# Substitutions in a nanobody against a Paenibacillus VOC family protein

The target, a VOC family protein from Paenibacillus: MCGRGSVLNRVVHFELLSRDPGAAASFYADVFGWKTVRGEGDYYRLITGEEGDGTRGINGAAVRPMLPSLPAQTVNTIHVKDLPAYAEKVRSRGGRTLSDVIPLAGVGRFQYCADPDGTPFGLIEYDD

The starting nanobody, numbered sequentially: EVQLVESGGGVVQPGRSLRLSCAASGFTNKSLSIHWVRQAPGKGLEWIGYIYEDGKKEYNPSLKSLVTISRDDSTNTLYLQMNSLRAEDTAIYYCAKLVTRDKDKPHFGFFGYWGKGTLVTVSS

This is the structural model for those sequences.
Amino acid sequence: MCGRGSVLNRVVHFELLSRDPGAAASFYADVFGWKTVRGEGDYYRLITGEEGDGTRGINGAAVRPMLPSLPAQTVNTIHVKDLPAYAEKVRSRGGRTLSDVIPLAGVGRFQYCADPDGTPFGLIEYDD
Amino acid sequence: EVQLVESGGGVVQPGRSLRLSCAASGFTNKSLSIHWVRQAPGKGLEWIGYIYEDGKKEYNPSLKSLVTISRDDSTNTLYLQMNSLRAEDTAIYYCAKLVTRDKDKPHFGFFGYWGKGTLVTVSS
């Protein structure tokens, strides 16, 4: 168990915002061999590696943008231990919060942010 | 096919009340919390609240005195009651259903299902 990475505020998930998530999932499966698992609707899990396979990486999803005006882009999610403290740190260092803290029942809480160039990313704090 | 449809928006005078509806269809028996969120012009997403399958409710503390969320299980419809509306409540209002992966809970799809939104304009 690599316990040192658990406190490093790492990227733990990526979302590919796509107007055709199924086509996106198919592309990455064809080119890179990722496994894709369709959820309900147009949500596709992108499995780039399996737990315990000895490789490094993160898994993600292909999903429609939450608002139609959002361009195709990648939104990384960073795991933090104290979401309000990190949101304040983001703002104090020239970033912005793009949403309120959003509770995720059974998972934790989440907040969209942007860096000083306006690049969006997510913060997630898991329950316990 | 899964679908969320908001309705009930329109132009309303300050101080009045408005009730929005969210009709949910096509979902399997994997009931998950459905959230109300809004986006005012030029602003980020503001979370309003959610209601669990068992009826438990949570609200954004800054909006708690303004809003009430309820659900009619017989029609699979959520409602957002808004009172004492102000110009700053002008926004597109959405309902969104959380998609969570139950295996090991650390992996999630955030809101995987969104409605098209319904516009509320509060103008004097």

All structures and binding effects here are computed, not measured, and may be mistaken.

## L98→I + F111→E

Q: In the binder's CDR3, L98 rests on target L104 and F111 on target I102. May I ask whether these substitutions are bad news for predicted binding?

A: No, good news, and this variant becomes the incumbent. I98 only grazes target I102 and L104, and binder T100 leaves target V107, but E111 now lies against target Y43. That neighbourhood may suit a polar residue.

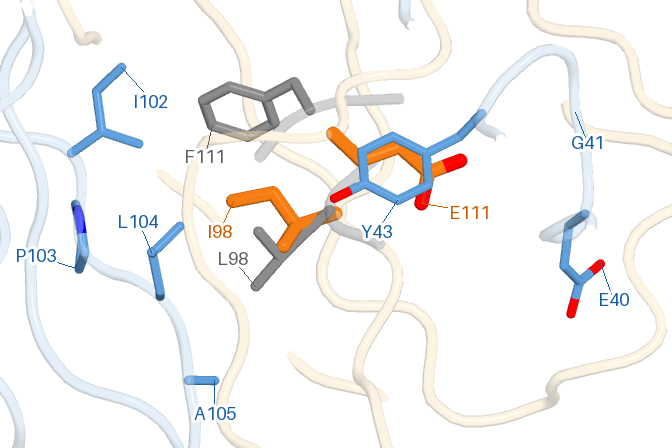
F111→E + L98→I near target Y43, I102 and L104, with old side chains gray, new ones orange and target residues blue. Only one of the repeated predictions is pictured each time, with dashes for its possible hydrogen bonds; the text counts only contacts that most of the models share.

## K97→Y + F110→G

Q: Binder K97 brushes target E40. Binder F110 contacts target M66, I102, L104 and Y112, and its backbone hydrogen-bonds to target E15. Tell me whether these substitutions leave predicted binding better or worse.

A: Neither; it looks about equal, so the incumbent stays. The binder shifts, with G110 skimming target V63 and R64. Binder Y97 and L32 meet target E40, and binder Y50 meets target A105, perhaps offsetting the lost ring.

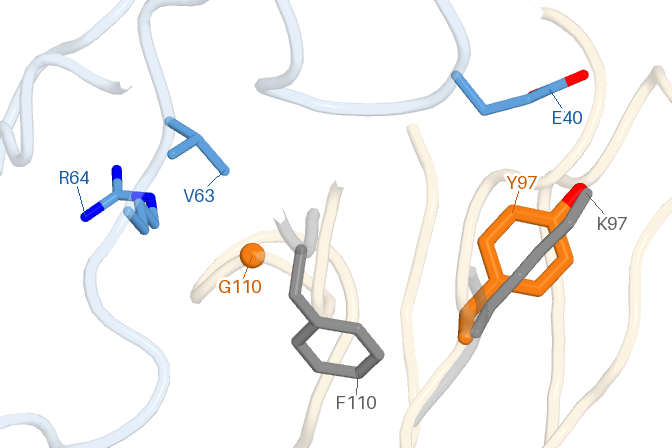
F110→G + K97→Y near target E40, V63 and R64, with the old binder laid onto the new pose.

## H35→F + R101→Y

Q: Binder H35, in CDR1, sits against target P103, and R101, in CDR3, against target R45. How do these substitutions look for binding?

A: Poor; predicted binding deteriorates, and both are dropped. No reliable placement emerges, so contacts cannot explain the loss.

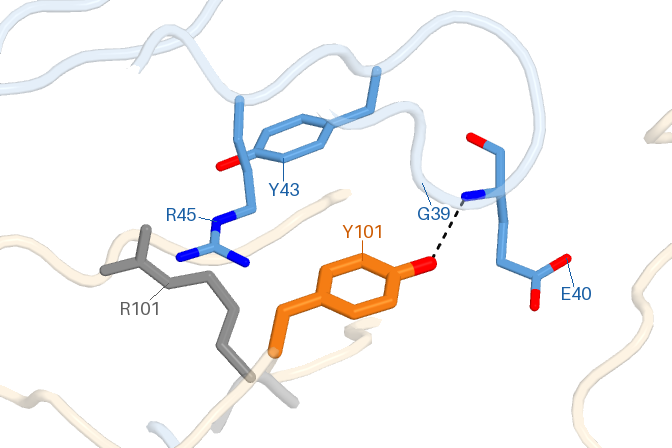
R101→Y near target E40, Y43 and R45.

## V99→L + F108→L + E111→R

Q: In CDR3, V99 has no steady partner and E111 touches target Y43. Binder F108 contacts target V12, H13 and Y126, with a backbone hydrogen bond to H13. Categorise the variant: affinity-enhancing, affinity-reducing or affinity-neutral.

A: Strongly affinity-reducing in the prediction, and discarded. Its binding geometry is uncertain, though removing the ring at 108 or reversing the charge at 111 could be responsible.

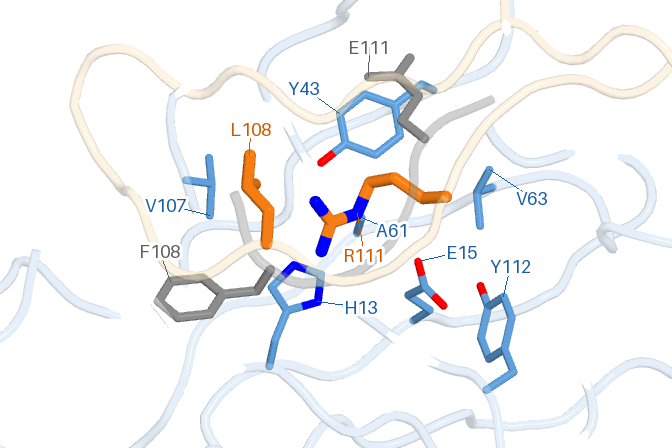
F108→L + E111→R near target H13, E15 and Y43.

## G109→N + F110→R

Q: Binder G109 grazes target H13 and E15, while binder F110 covers the largely hydrophobic target patch around L104. Is predicted binding lower or higher after these substitutions?

A: Much lower, so the incumbent stands. There is no trustworthy pose, but burying a charge in that patch would plausibly be costly.

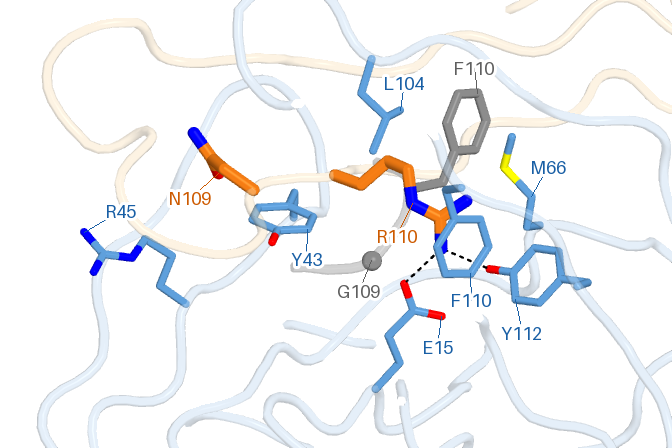
F110→R + G109→N near target E15, M66, L104 and Y112.

## I98→T + K105→V + P106→Q

Q: In CDR3, I98 lightly touches target I102 and L104, K105 skims target R45 and E50, and P106 leans on target Y126. Do these substitutions strengthen or weaken the modelled complex?

A: They weaken it greatly, and none is kept. The binder cannot be placed with confidence; losing proline's rigidity may loosen the loop.

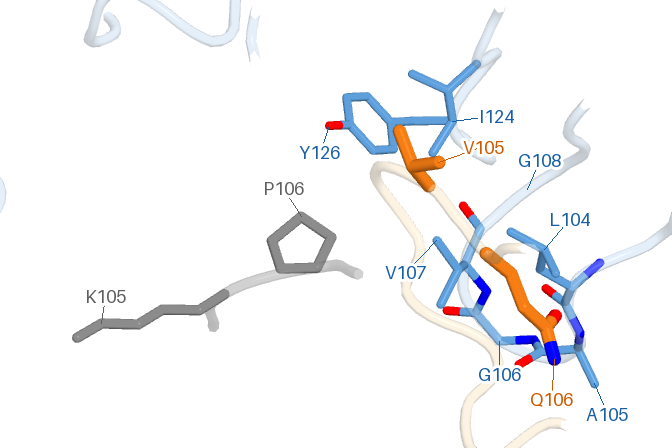
K105→V + P106→Q near target V107, I124 and Y126, with the variant laid onto the earlier pose.

## L32→Y + G109→Y + F110→L

Q: Binder L32, in CDR1, lacks a stable contact. Binder G109 just reaches target H13 and E15, and binder F110 lies on the target's L104 patch. If you don't mind my asking, is this variant bad news for predicted binding?

A: No, very good news, and it becomes the incumbent. Y109 presses against target H13 and R45, and L110 against target L104 and F110, while Y32 has no steady partner. Binder K97 also gains a salt bridge to target E40. Tyrosine probably fills space that glycine leaves empty, while leucine preserves hydrophobic contact, but their contributions cannot be separated.

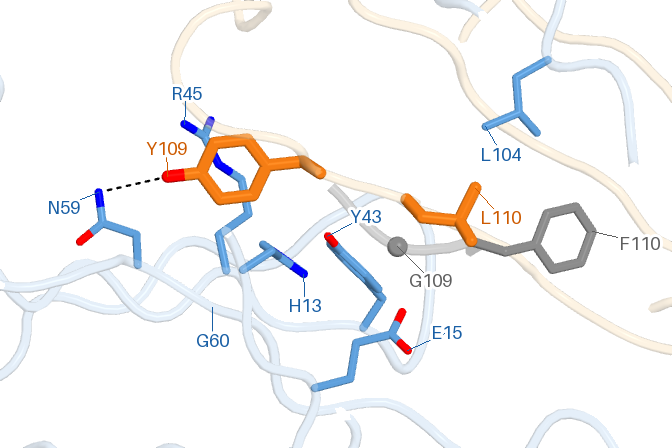
F110→L + G109→Y near target H13, R45 and L104.

## T100→R + E111→P

Q: Binder T100 touches target V107. Binder E111 rests on target Y43 and hydrogen-bonds to the target's E40 backbone. Tell me whether this variant is predicted to bind better or worse than the incumbent.

A: Far worse, and it is set aside. Both new residues make only glancing contacts, and binder Y113 loses its hydrogen bonds to the target backbone at E40 and G41. Proline cannot reproduce glutamate's bond and may distort the neighbouring loop.

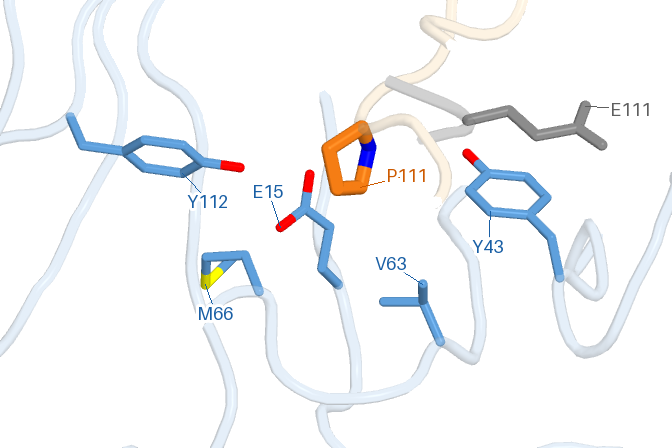
E111→P near target Y43, V63 and Y112, with the old binder laid onto the new pose.

## H107→E + G112→Y

Q: In CDR3, H107 brushes target E51, N59 and Y126, and G112 makes no lasting contact. How does this pair look for binding?

A: Promising: predicted binding improves, giving a new incumbent. E107 forms a salt bridge with target R45 and a hydrogen bond to target N59. Binder Y112 lies on target E15 and V63 and hydrogen-bonds to target E15 and Y112. Binder V2 also gains a backbone bond with target E40. Both substitutions appear to supply partners for polar target groups.

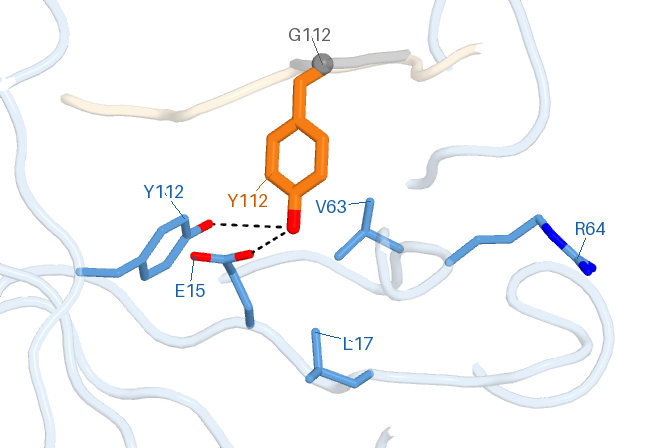
G112→Y near target E15, V63 and Y112.

## K56→I + Y109→F

Q: Binder K56, in CDR2, has no regular contact, while Y109 lies against target R45. Is the variant affinity-enhancing, affinity-reducing or affinity-neutral?

A: Roughly affinity-neutral by prediction, so the incumbent remains. F109 only skims target H13, Y43 and R45, and binder E1 and V2 lose their bonds to target R38 and E40. Neither these bonds nor the hydroxyl seems essential here.

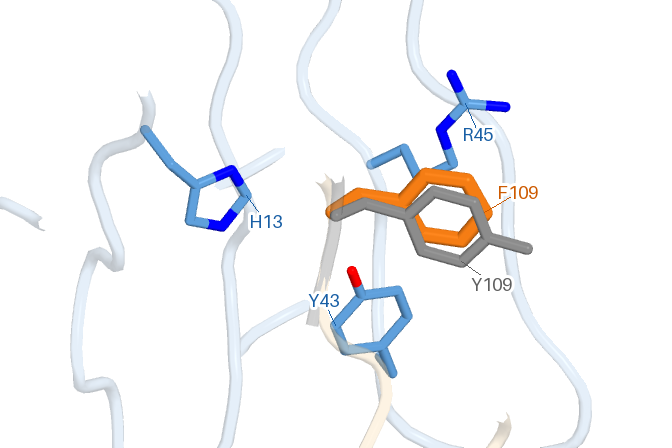
Y109→F near target H13, Y43 and R45.

## T28→N + E111→L

Q: Binder T28, in CDR1, hydrogen-bonds to target E40. Binder E111 bonds to that residue's backbone, despite their like charges, and touches target Y43. Is predicted binding lower or higher after these substitutions?

A: Far lower, and neither is retained. L111 still meets target Y43, but N28 scarcely reaches target E40. Losing the hydrogen bonds around target E40 probably outweighs any relief from charge repulsion.

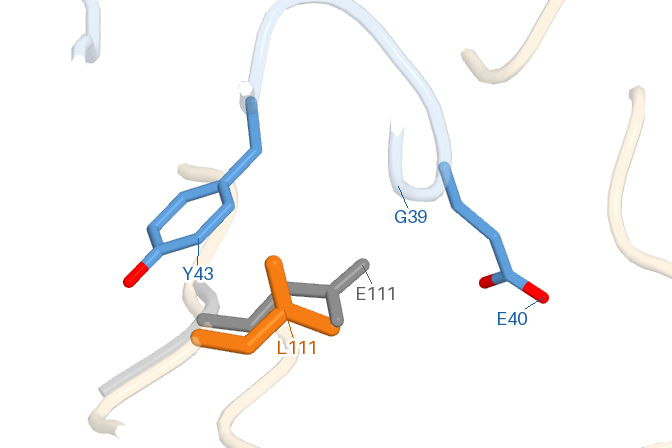
E111→L near target G39, E40 and Y43.

## V99→D + E111→Q

Q: Binder V99 grazes target E40, whose backbone bonds to binder E111. Does this pair strengthen or weaken the modelled complex?

A: It weakens it sharply, so the incumbent holds. D99 finds no steady partner. Q111 touches target G39 and Y43 without bonding to the target's E40 backbone, and binder V2 and Y113 lose their bonds there too. Glutamine may be an inadequate substitute, although aspartate near acidic residues could also hurt.

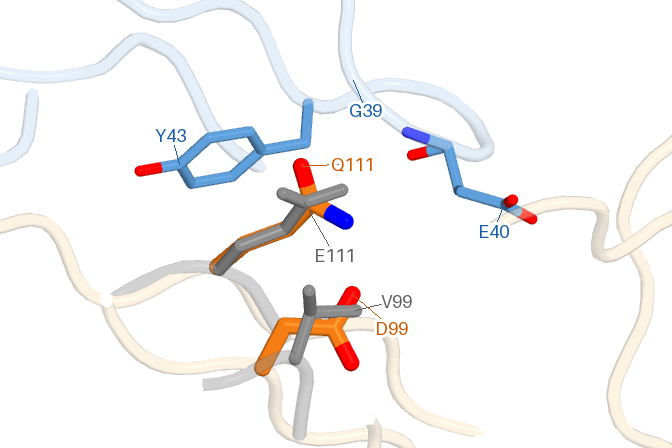
E111→Q + V99→D near target G39, E40 and Y43.

## H35→Q + F108→N

Q: Binder H35 now only brushes target I102 and P103, while F108 nestles among target H13, T77, V107, I124 and Y126. Might I ask whether these substitutions are bad news for predicted binding?

A: Yes, very bad news, and they are dropped. Q35 grazes target I102, N108 grazes target H13 and R45, and binder K97 and E107 lose their salt bridges. A small amide probably cannot fill the ring's largely hydrophobic pocket.

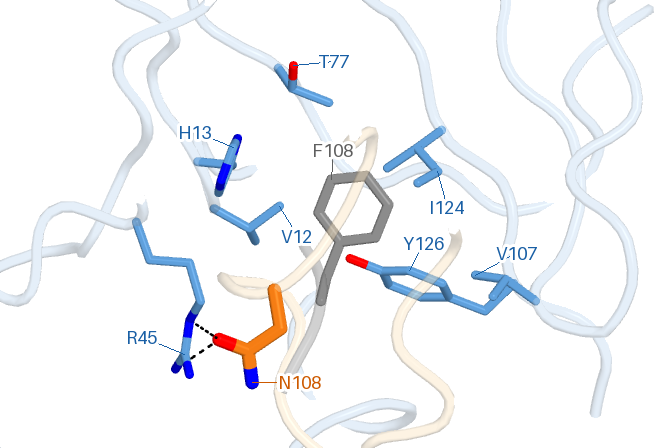
F108→N near target H13, T77, V107, I124 and Y126.

## R101→L + E111→L + Y113→R

Q: Binder R101 skims target G106 and V107. Binder E111 and Y113 both touch target Y43 and bond to the target backbone at E40, with Y113 also bonding at G41. Tell me whether predicted binding ends up better or worse.

A: Much worse, leaving the incumbent in place. Both leucines contact target Y43, and L101 also meets target R45, but R113 merely brushes target D42. The added packing apparently cannot replace the lost hydrogen bonds.

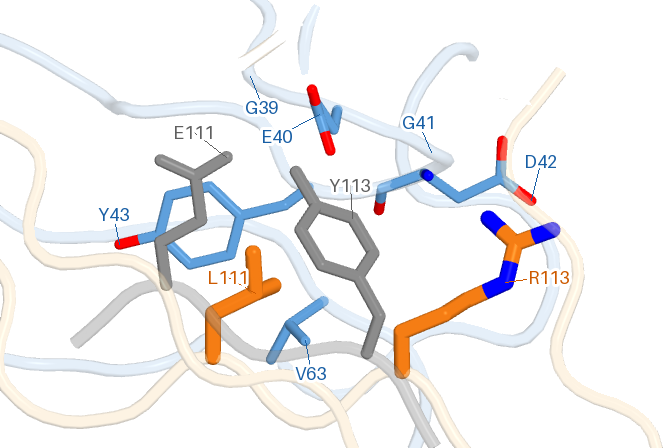
Y113→R + E111→L near target E40, G41, D42 and Y43.

## N29→F + Y109→F

Q: Binder N29, in CDR1, has no consistent contact, and Y109 rests on target R45. How do two phenylalanines look for binding?

A: Poor; predicted binding declines, and neither is adopted. F109 still meets target R45, F29 finds no steady partner, and binder F108 leaves target V107. Since Y109→F is tolerated alongside K56→I, N29→F may be acting indirectly, but the contacts do not settle this.

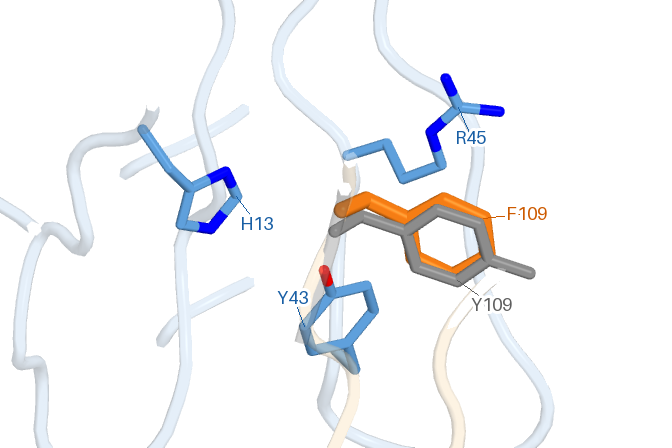
Y109→F near target H13, Y43 and R45.

## The resulting design

The overall best carries L32→Y + L98→I + H107→E + G109→Y + F110→L + F111→E + G112→Y. It has a confidently modelled interface and is predicted to bind far better than the start.

Its sequence: EVQLVESGGGVVQPGRSLRLSCAASGFTNKSYSIHWVRQAPGKGLEWIGYIYEDGKKEYNPSLKSLVTISRDDSTNTLYLQMNSLRAEDTAIYYCAKIVTRDKDKPEFYLEYYWGKGTLVTVSS

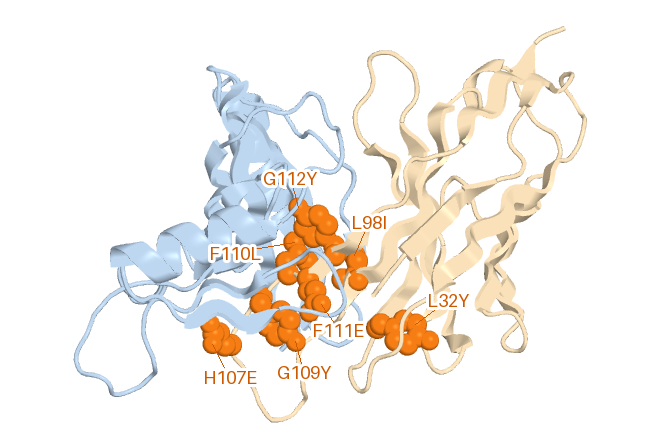
The whole final complex, with the target pale blue, the binder pale orange and side chains that differ from the start as orange spheres.

## What this target wants

The predictions favor an interface led by CDR3, supported by framework L45 and W47 along target residues 98–103. On the binder, they favor an aromatic ring at 108 for the pocket by target I124 and Y126, another at 109 against target R45, and leucine at 110 against target L104.

The favored polar groups are glutamate at binder 107 for target R45 and N59, tyrosine at binder 112 for target E15, and binder E111 and Y113 for the target backbone at E40 and G41.

The predictions disfavor shrinking binder F108, putting arginine at 110 or 113, and replacing E111, even with glutamine. Because every variant combines substitutions, each of these preferences remains an inference.